# A minibinder against an Enterobacterales HNH endonuclease

The starting design is a 91-residue minibinder that rests its second and fourth helices, along with loop residues between them, against a helical stretch near the end of the target sequence, which comes from an HNH endonuclease of Enterobacterales.

Starting design: HLSEADLQFFRNLFRRLFRQGRAASSSAERQRLIDEGQRILIDFLDRNQKALLDPEAEDNGDEDENGGFSPIAQAMVNAFEDFEARMLRLQ

Target: MTDIKRSDLFYDDYSWTALPGDDPTKTAADRHRFSRKEGYEVLNMLNSFKAYSLKEKLIVEWMIHEHLPSGIQGRENVKDWIKQNFLKFKLIYPR

A model of the two together, with the target as the first chain:
């Protein structure tokens, strides 16, 4: 599936100060926090869903922006939450 | 755990709602039937969040062709989407 680019993102309120290239697939021992406000972190998260289409990655962007609970902050936990909730939110995705 | 019986329940539900949609006299009633089917499916998926992923697909970080979802869960969503499309064509 095609990677999503910065120009494809629906939201425009991200900070772009984090460096590109962080590897979200690092081992569990690396336990990185996910910043939903950093554009490169959002892109990396969306593109980690390699089987998802561009439209589905936009659904994930919407889920992160509008629905991701504030108490879920670890990158692995965020990814697990997205996987567990994607089918439900796909049904109610407004666009 | 999702079962074939769960899938069959939703197939039967959508079949029943579609028959009601064909008999309906207004687009508002057809939309109400779509919303009912959607609500019931969403409530089920919400109650079964952890069962929606295919346990065989979670290794190595790559997802399979279903995005890592249980084939039963994917079939339920597909059945609703087919039902919704057919209802909208009645309009």
């Amino acid at each position: 599936m095609t990677d999503i680019k910065r120009s494809d993102l629906f939201y425009d309120d991200y900070s772009w100060t984090a460096l590109p290239g962080d590897d979200p697939t690092k081992t569990a021992a690396d336990r990185h926090r996910f910043s939903r406000k950093e554009g490169y972190e959002v892109l990396n998260m969306l593109n980690s869903f390699k089987a998802y289409s561009l439209k589905e990655k936009l659904i994930v962007e919407w889920m992160i922006h509008e629905h991701l609970p504030s108490g879920i902050q670890g990158r692995e936990n965020v990814k697990d939450w997205i996987k567990q909730n994607f089918l439900k939110f796909k049904l109610i995705y407004p666009r | 755990h999702l079962s074939e019986a769960d899938l069959q329940f939703f197939r039967n539900l959508f079949r029943r709602l579609f028959r009601q949609g064909r008999a309906a006299s207004s687009s508002a009633e057809r939309q109400r039937l779509i919303d009912e089917g959607q609500r019931i499916l969403i409530d089920f998926l919400d109650r079964n969040q952890k069962a929606l992923l295919d346990p065989e697909a979670e290794d190595n970080g790559d997802e399979d062709e279903n995005g890592g979802f249980s084939p039963i869960a994917q079939a339920m969503v597909n059945a609703f989407e087919d039902f919704e499309a057919r209802m909208l064509r009645l309009q």

Binder Leu41, Ile42 and Phe80 gather around target Leu91, while binder Leu45, Phe69 and Val77 meet target Leu87. Beside these nonpolar contacts, binder Asp46 forms a salt bridge with target Lys88, and binder Glu81 forms another with target Lys90.

Every verdict on binding is a prediction from a modeled interface, with structures and outcomes computed rather than measured. All swaps are in the binder. Each mutant is built on and compared with the current lead, the best design so far, which at first is the starting design.

## Around target Leu91 and its neighboring lysines

What happens on changing isoleucine 42 to valine and leucine 52 to alanine? In helix 2, Ile42 lies against target Lys88 and Leu91, while Leu52 only grazes target Gln84.

Prediction: The pair is expected to reduce affinity, so the starting design stays. The mutant cannot be placed reliably on the target. Both swaps remove nonpolar bulk, which may loosen packing, but either one could be harmless alone.

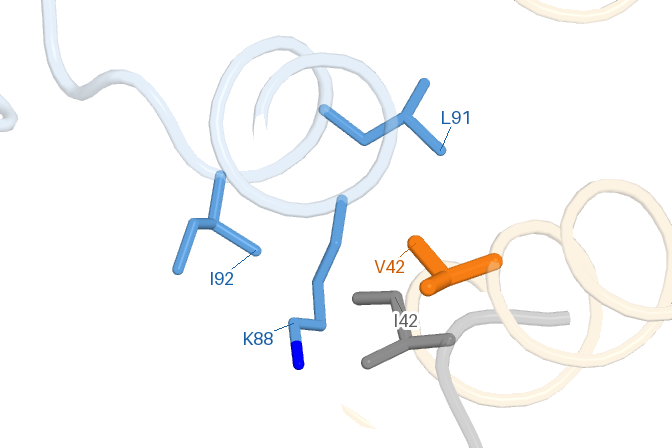
Isoleucine 42 to valine, with the old side chain in gray, the new one in orange, and target Lys88, Leu91 and Ile92 in blue. Only one of the repeated predictions is pictured each time, with dashes for its possible hydrogen bonds; the text counts only contacts that most of the models share.

How does glutamate 81 to glutamine fare? Glu81, in helix 4, is the salt-bridge partner of target Lys90.

Prediction: Predicted affinity falls, and the swap is dropped. No dependable pose emerges. Glutamine is about the size of glutamate but neutral, which suggests that the negative charge opposite target Lys90 matters.

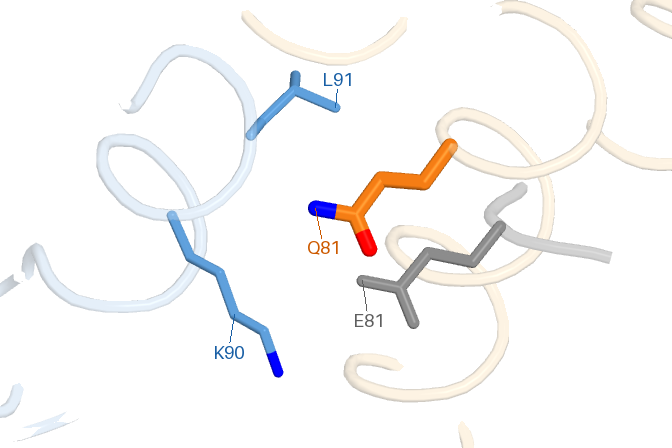
Glutamate 81 to glutamine, beside target Lys90 and Leu91.

What follows from glycine 67 to phenylalanine with phenylalanine 80 to arginine? Loop residue Gly67 brushes target Ala51 and Tyr52, and Phe80 in helix 4 rests on target Leu91.

Prediction: The combination is predicted to be harmful and is set aside. Its contacts are uncertain. A charged arginine is probably a poor partner for leucine, though the loop may also miss the flexibility of glycine.

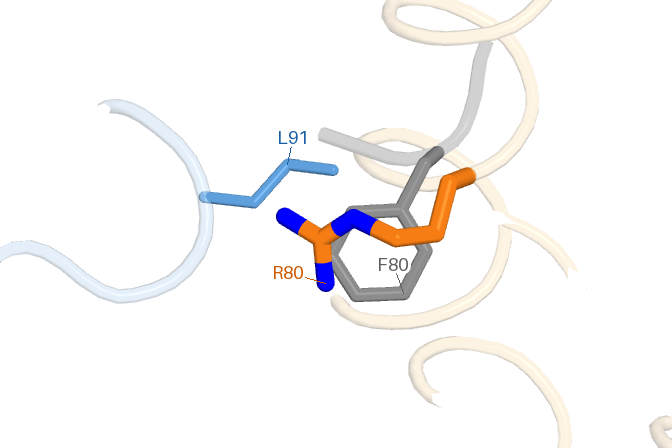
Phenylalanine 80 to arginine, near target Leu91.

## Along the target helix from Lys83

What about leucine 41 to phenylalanine and glutamine 49 to arginine, both in helix 2? Leu41 contacts target Leu91, and Gln49 hydrogen-bonds to target Asn85.

Prediction: Predicted affinity rises sharply, and this mutant becomes the current lead. Phe41 stays on target Leu91, Arg49 lies against target Gln84 in place of the old hydrogen bond, and binder Leu45 now also reaches target Lys88. The broader ring and longer side chain may seat the helix more snugly, but the gain belongs to the pair.

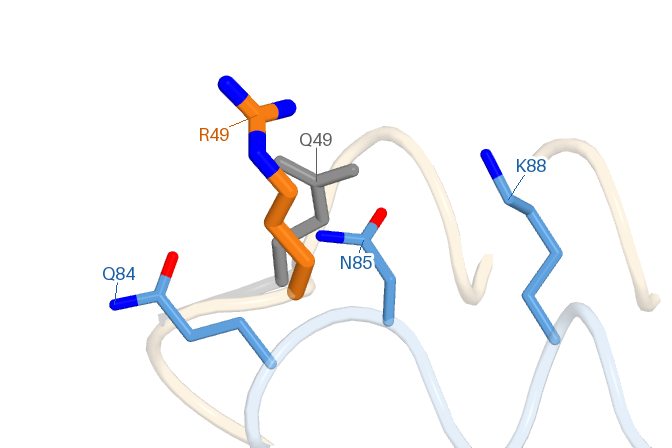
Glutamine 49 to arginine, with target Gln84, Asn85 and Lys88.

What does phenylalanine 69 to histidine do? This loop residue sits against target Phe86 and Leu87.

Prediction: The swap is expected to enhance affinity and is carried forward. His69 keeps those contacts and adds a hydrogen bond to the backbone of target Lys83, while binder Leu53 gains contact with target Gln84. Histidine likely suits this spot because it offers both a flat ring for packing and nitrogens for hydrogen bonding.

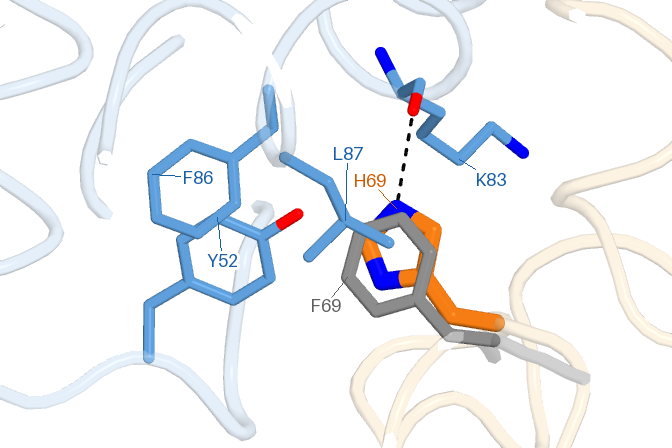
Phenylalanine 69 to histidine, among target Tyr52, Lys83, Phe86 and Leu87.

How does the design respond to leucine 52 to glutamate and alanine 73 to methionine? Leu52 skims target Gln84 and Leu87, and Ala73 in helix 4 just reaches the same leucine.

Prediction: The predicted effect is strongly negative, and the current lead stands. With no trustworthy pose, the cause is open. Glutamate may bring charge too near a nonpolar patch, or methionine may crowd a space sized for alanine.

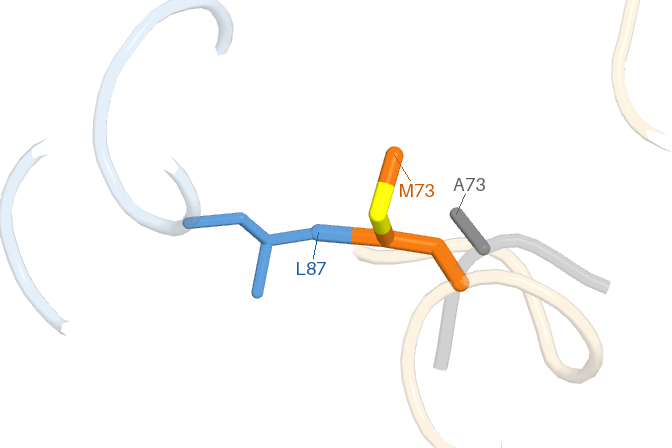
Alanine 73 to methionine, next to target Leu87.

## Polar contacts and the packing beside them

What comes of aspartate 46 to glutamine with asparagine 60 to tyrosine? Asp46 in helix 2 lies along target Lys88 and pairs with its charge. Asn60 in helix 3 makes only glancing contact with target Glu76 and Lys79.

Prediction: The swaps are predicted to be harmless but offer no clear gain, so neither is kept. Gln46 hydrogen-bonds to target Lys88, and Tyr60 finds no lasting partner. The hydrogen bond may make up for the lost salt bridge.

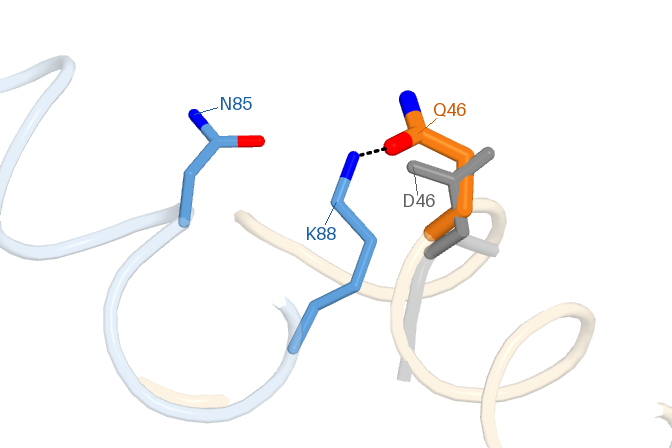
Aspartate 46 to glutamine, with target Asn85 and Lys88.

And aspartate 46 to serine with arginine 49 to methionine? These replace the salt-bridge partner of target Lys88 and the side chain resting on target Gln84.

Prediction: Predicted affinity falls steeply, and both swaps are discarded. The mutant has no well-defined placement. Serine may be too short to engage the lysine, and methionine lacks arginine's polar tip in a polar neighborhood.

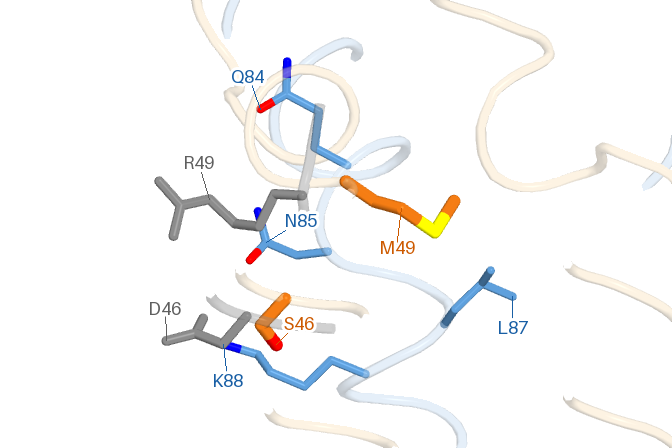
Arginine 49 to methionine and aspartate 46 to serine, with the mutant overlaid on the earlier design's pose beside target Gln84, Asn85, Leu87 and Lys88.

What is the effect of leucine 53 to glutamate and histidine 69 to methionine? Loop residue Leu53 leans on target Lys83 and Gln84. His69 bonds to the backbone of target Lys83 and touches target Phe86 and Leu87.

Prediction: This mutant is expected to reduce affinity greatly and is not adopted. Where it sits is unclear. Methionine cannot reproduce histidine's ring or hydrogen bond, and glutamate may pack less well than leucine even with a lysine nearby.

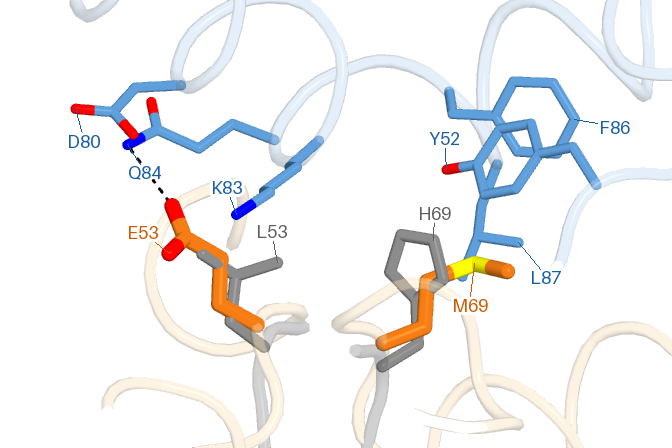
Histidine 69 to methionine and leucine 53 to glutamate, with target Tyr52, Asp80, Lys83, Gln84, Phe86 and Leu87.

What if alanine 73 to methionine comes with glutamate 81 to glycine? Ala73 lies at the fringe of target Leu87, and Glu81 pairs with target Lys90.

Prediction: These swaps are predicted to be very harmful, leaving the current lead in place. The pose is again unreliable. Glycine removes the charge and may weaken helix 4. Both mutants carrying Met73 fare badly, but neither isolates its effect.

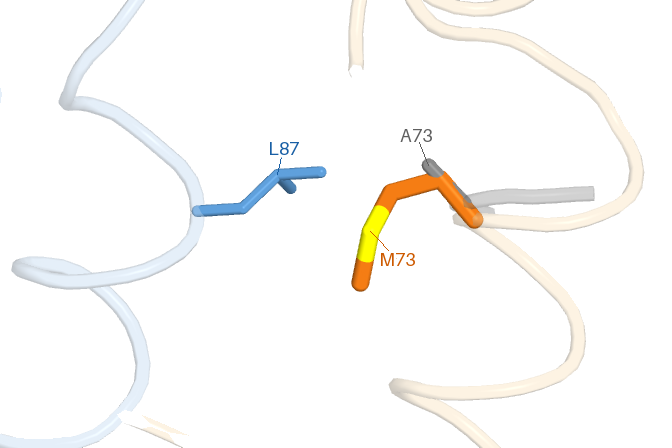
Alanine 73 to methionine, shown with target Leu87.

## The edges of the interface

How do glutamine 38 to arginine and asparagine 60 to aspartate fare? Gln38 in helix 2 hydrogen-bonds to the backbone of target Leu91, while Asn60 grazes target Glu76 and Lys79.

Prediction: Predicted affinity is about the same, and the current lead is retained. Arg38 preserves the backbone bond, and Asp60 has no consistent target contact. Glutamine and arginine both have long side chains that donate hydrogen bonds, so either can apparently fill this role.

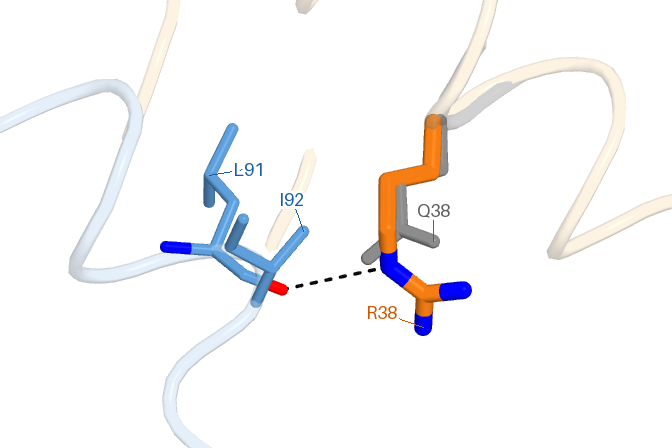
Glutamine 38 to arginine, near target Leu91 and Ile92.

What does glutamate 63 to isoleucine change? In the current lead, this loop residue forms a salt bridge with target Lys83.

Prediction: The predicted effect is roughly neutral, and the swap is not kept. Ile63 makes no stable contact with the target. The lost bridge seems to contribute little, perhaps because a charge pair on a loop is mobile and exposed to water.

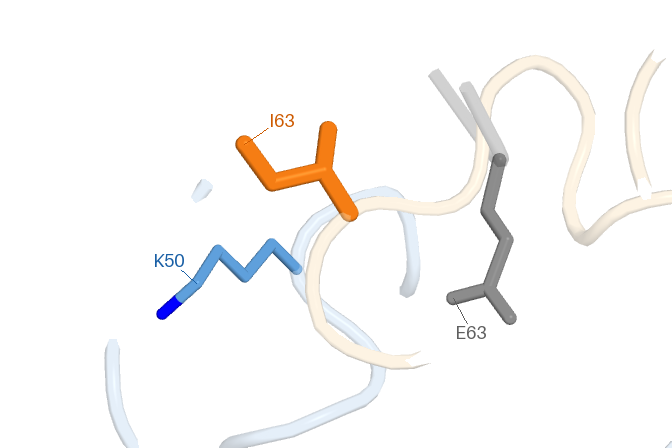
Glutamate 63 to isoleucine, with the old binder overlaid on the new pose and target Lys50 drawn.

## The helices facing target Leu87 and Leu91

What happens with leucine 45 to aspartate and valine 77 to leucine? Leu45 in helix 2 rests against target Lys88, and Val77 in helix 4 against target Leu87.

Prediction: The pair is expected to reduce affinity severely and is dropped. No convincing pose results. Aspartate could attract the lysine, but it gives up nonpolar surface that probably matters here. Leucine may also be too large for valine's place.

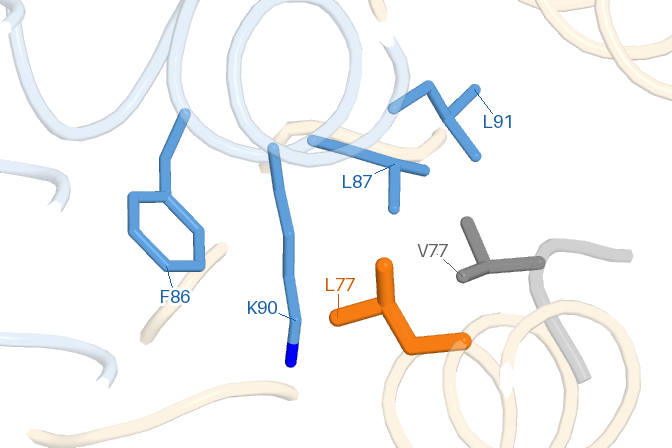
Valine 77 to leucine, with target Phe86, Leu87, Lys90 and Leu91.

What about combining glutamine 38 to arginine with isoleucine 42 to valine? Gln38 bonds to the backbone of target Leu91, and Ile42 touches target Lys88 and Leu91.

Prediction: The combination is predicted to be helpful and becomes the current lead. Both new residues keep the old contacts, and binder Leu45 gains contact with target Leu87. A small shift of helix 2 may be responsible. Each swap appears earlier with a different partner and no benefit, so neither can take the credit alone.

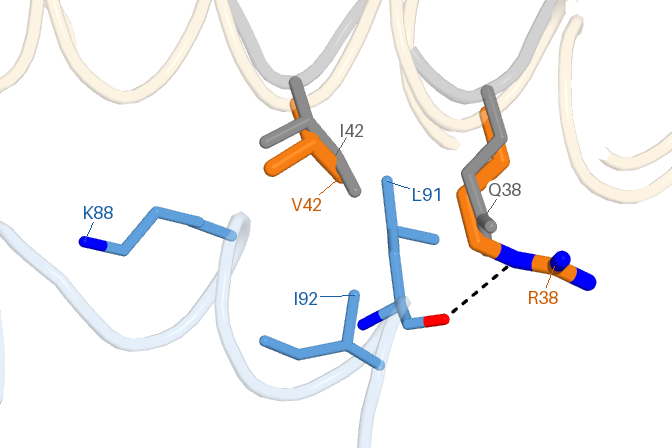
Isoleucine 42 to valine and glutamine 38 to arginine, with target Lys88, Leu91 and Ile92.

What follows from aspartate 46 to asparagine and phenylalanine 80 to isoleucine? Asp46 packs and pairs with target Lys88, and Phe80 lies on target Leu91.

Prediction: Predicted affinity falls by a wide margin, so the current lead stays. Asn46 hydrogen-bonds to target Lys88, and Ile80 still touches target Leu91. However, binder Arg38 and Val42 lose their hold on that leucine, and binder Leu45 leaves target Leu87. Binder Arg49 gains a hydrogen bond to target Asn85 but sits close to the like charge of target Lys88. Removing aspartate may leave that repulsion unbalanced, while losing the ring may unsettle the packing.

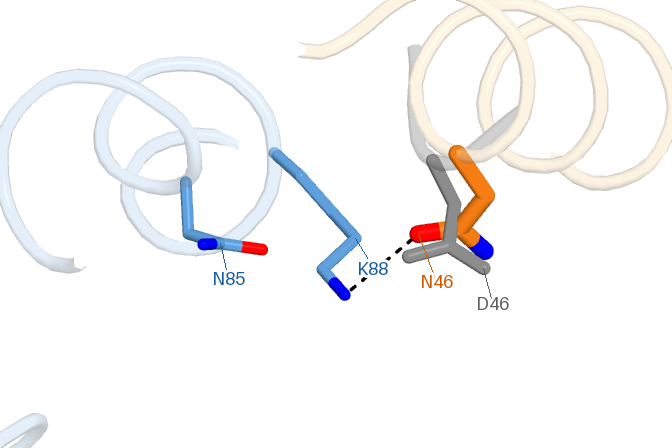
Aspartate 46 to asparagine, beside target Asn85 and Lys88.

How does the design take leucine 52 to tyrosine and valine 77 to isoleucine? Leu52 lightly brushes target Gln84, and Val77 sits on target Leu87.

Prediction: The predicted effect is strongly negative, and neither swap is kept. Tyr52 hydrogen-bonds to the backbone of target Gln84 and Asn85 and lies against target Gln84 and Leu87. Ile77 reaches target Leu87 and Leu91, and binder Asp62 and Glu63 meet target Ser48 and Lys50, respectively. Yet binder Arg38 loses its bond to target Leu91, and binder Glu81 its bridge to target Lys90. The added bulk may shift the binder away from contacts worth more than those it gains.

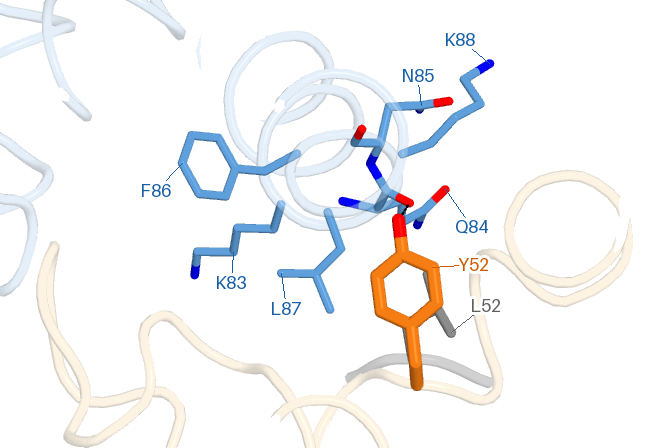
Leucine 52 to tyrosine, along target Lys83, Gln84, Asn85, Phe86, Leu87 and Lys88.

## The whole interface

The best design overall carries glutamine 38 to arginine, leucine 41 to phenylalanine, isoleucine 42 to valine, glutamine 49 to arginine and phenylalanine 69 to histidine. Its predicted affinity is far above that of the start, and its interface is modeled with confidence.

Final design: HLSEADLQFFRNLFRRLFRQGRAASSSAERQRLIDEGRRIFVDFLDRNRKALLDPEAEDNGDEDENGGHSPIAQAMVNAFEDFEARMLRLQ

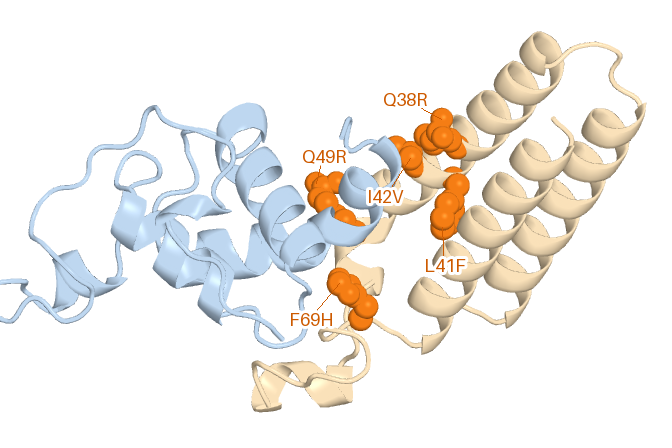
The whole final complex, with the target in pale blue, the binder in pale orange, and side chains that differ from the start as orange spheres.

The predictions favor a closely fitted nonpolar surface over target Leu87 and Leu91, supplied by aromatic rings at binder positions 41 and 80, valines at 42 and 77, and leucine at 45. Around it, they favor hydrogen bonds to the target backbone from a long donor at binder position 38 and a polar ring at 69, with binder Arg49 and Leu53 against target Gln84. Binder position 81 does best with a negative charge facing target Lys90. Binder position 46 suits a polar partner for target Lys88, with aspartate retained and glutamine tolerated, while binder positions 60 and 63 appear permissive.

The predictions disfavor removing the charge at binder position 81. On the less direct evidence of paired swaps, they also disfavor charges at binder positions 45, 52, 53 and 80, and extra bulk at 52, 73 and 77. They favor preserving the fit around the target's Leu87 and Leu91, and the polar bonds beside it, over adding contacts at its expense.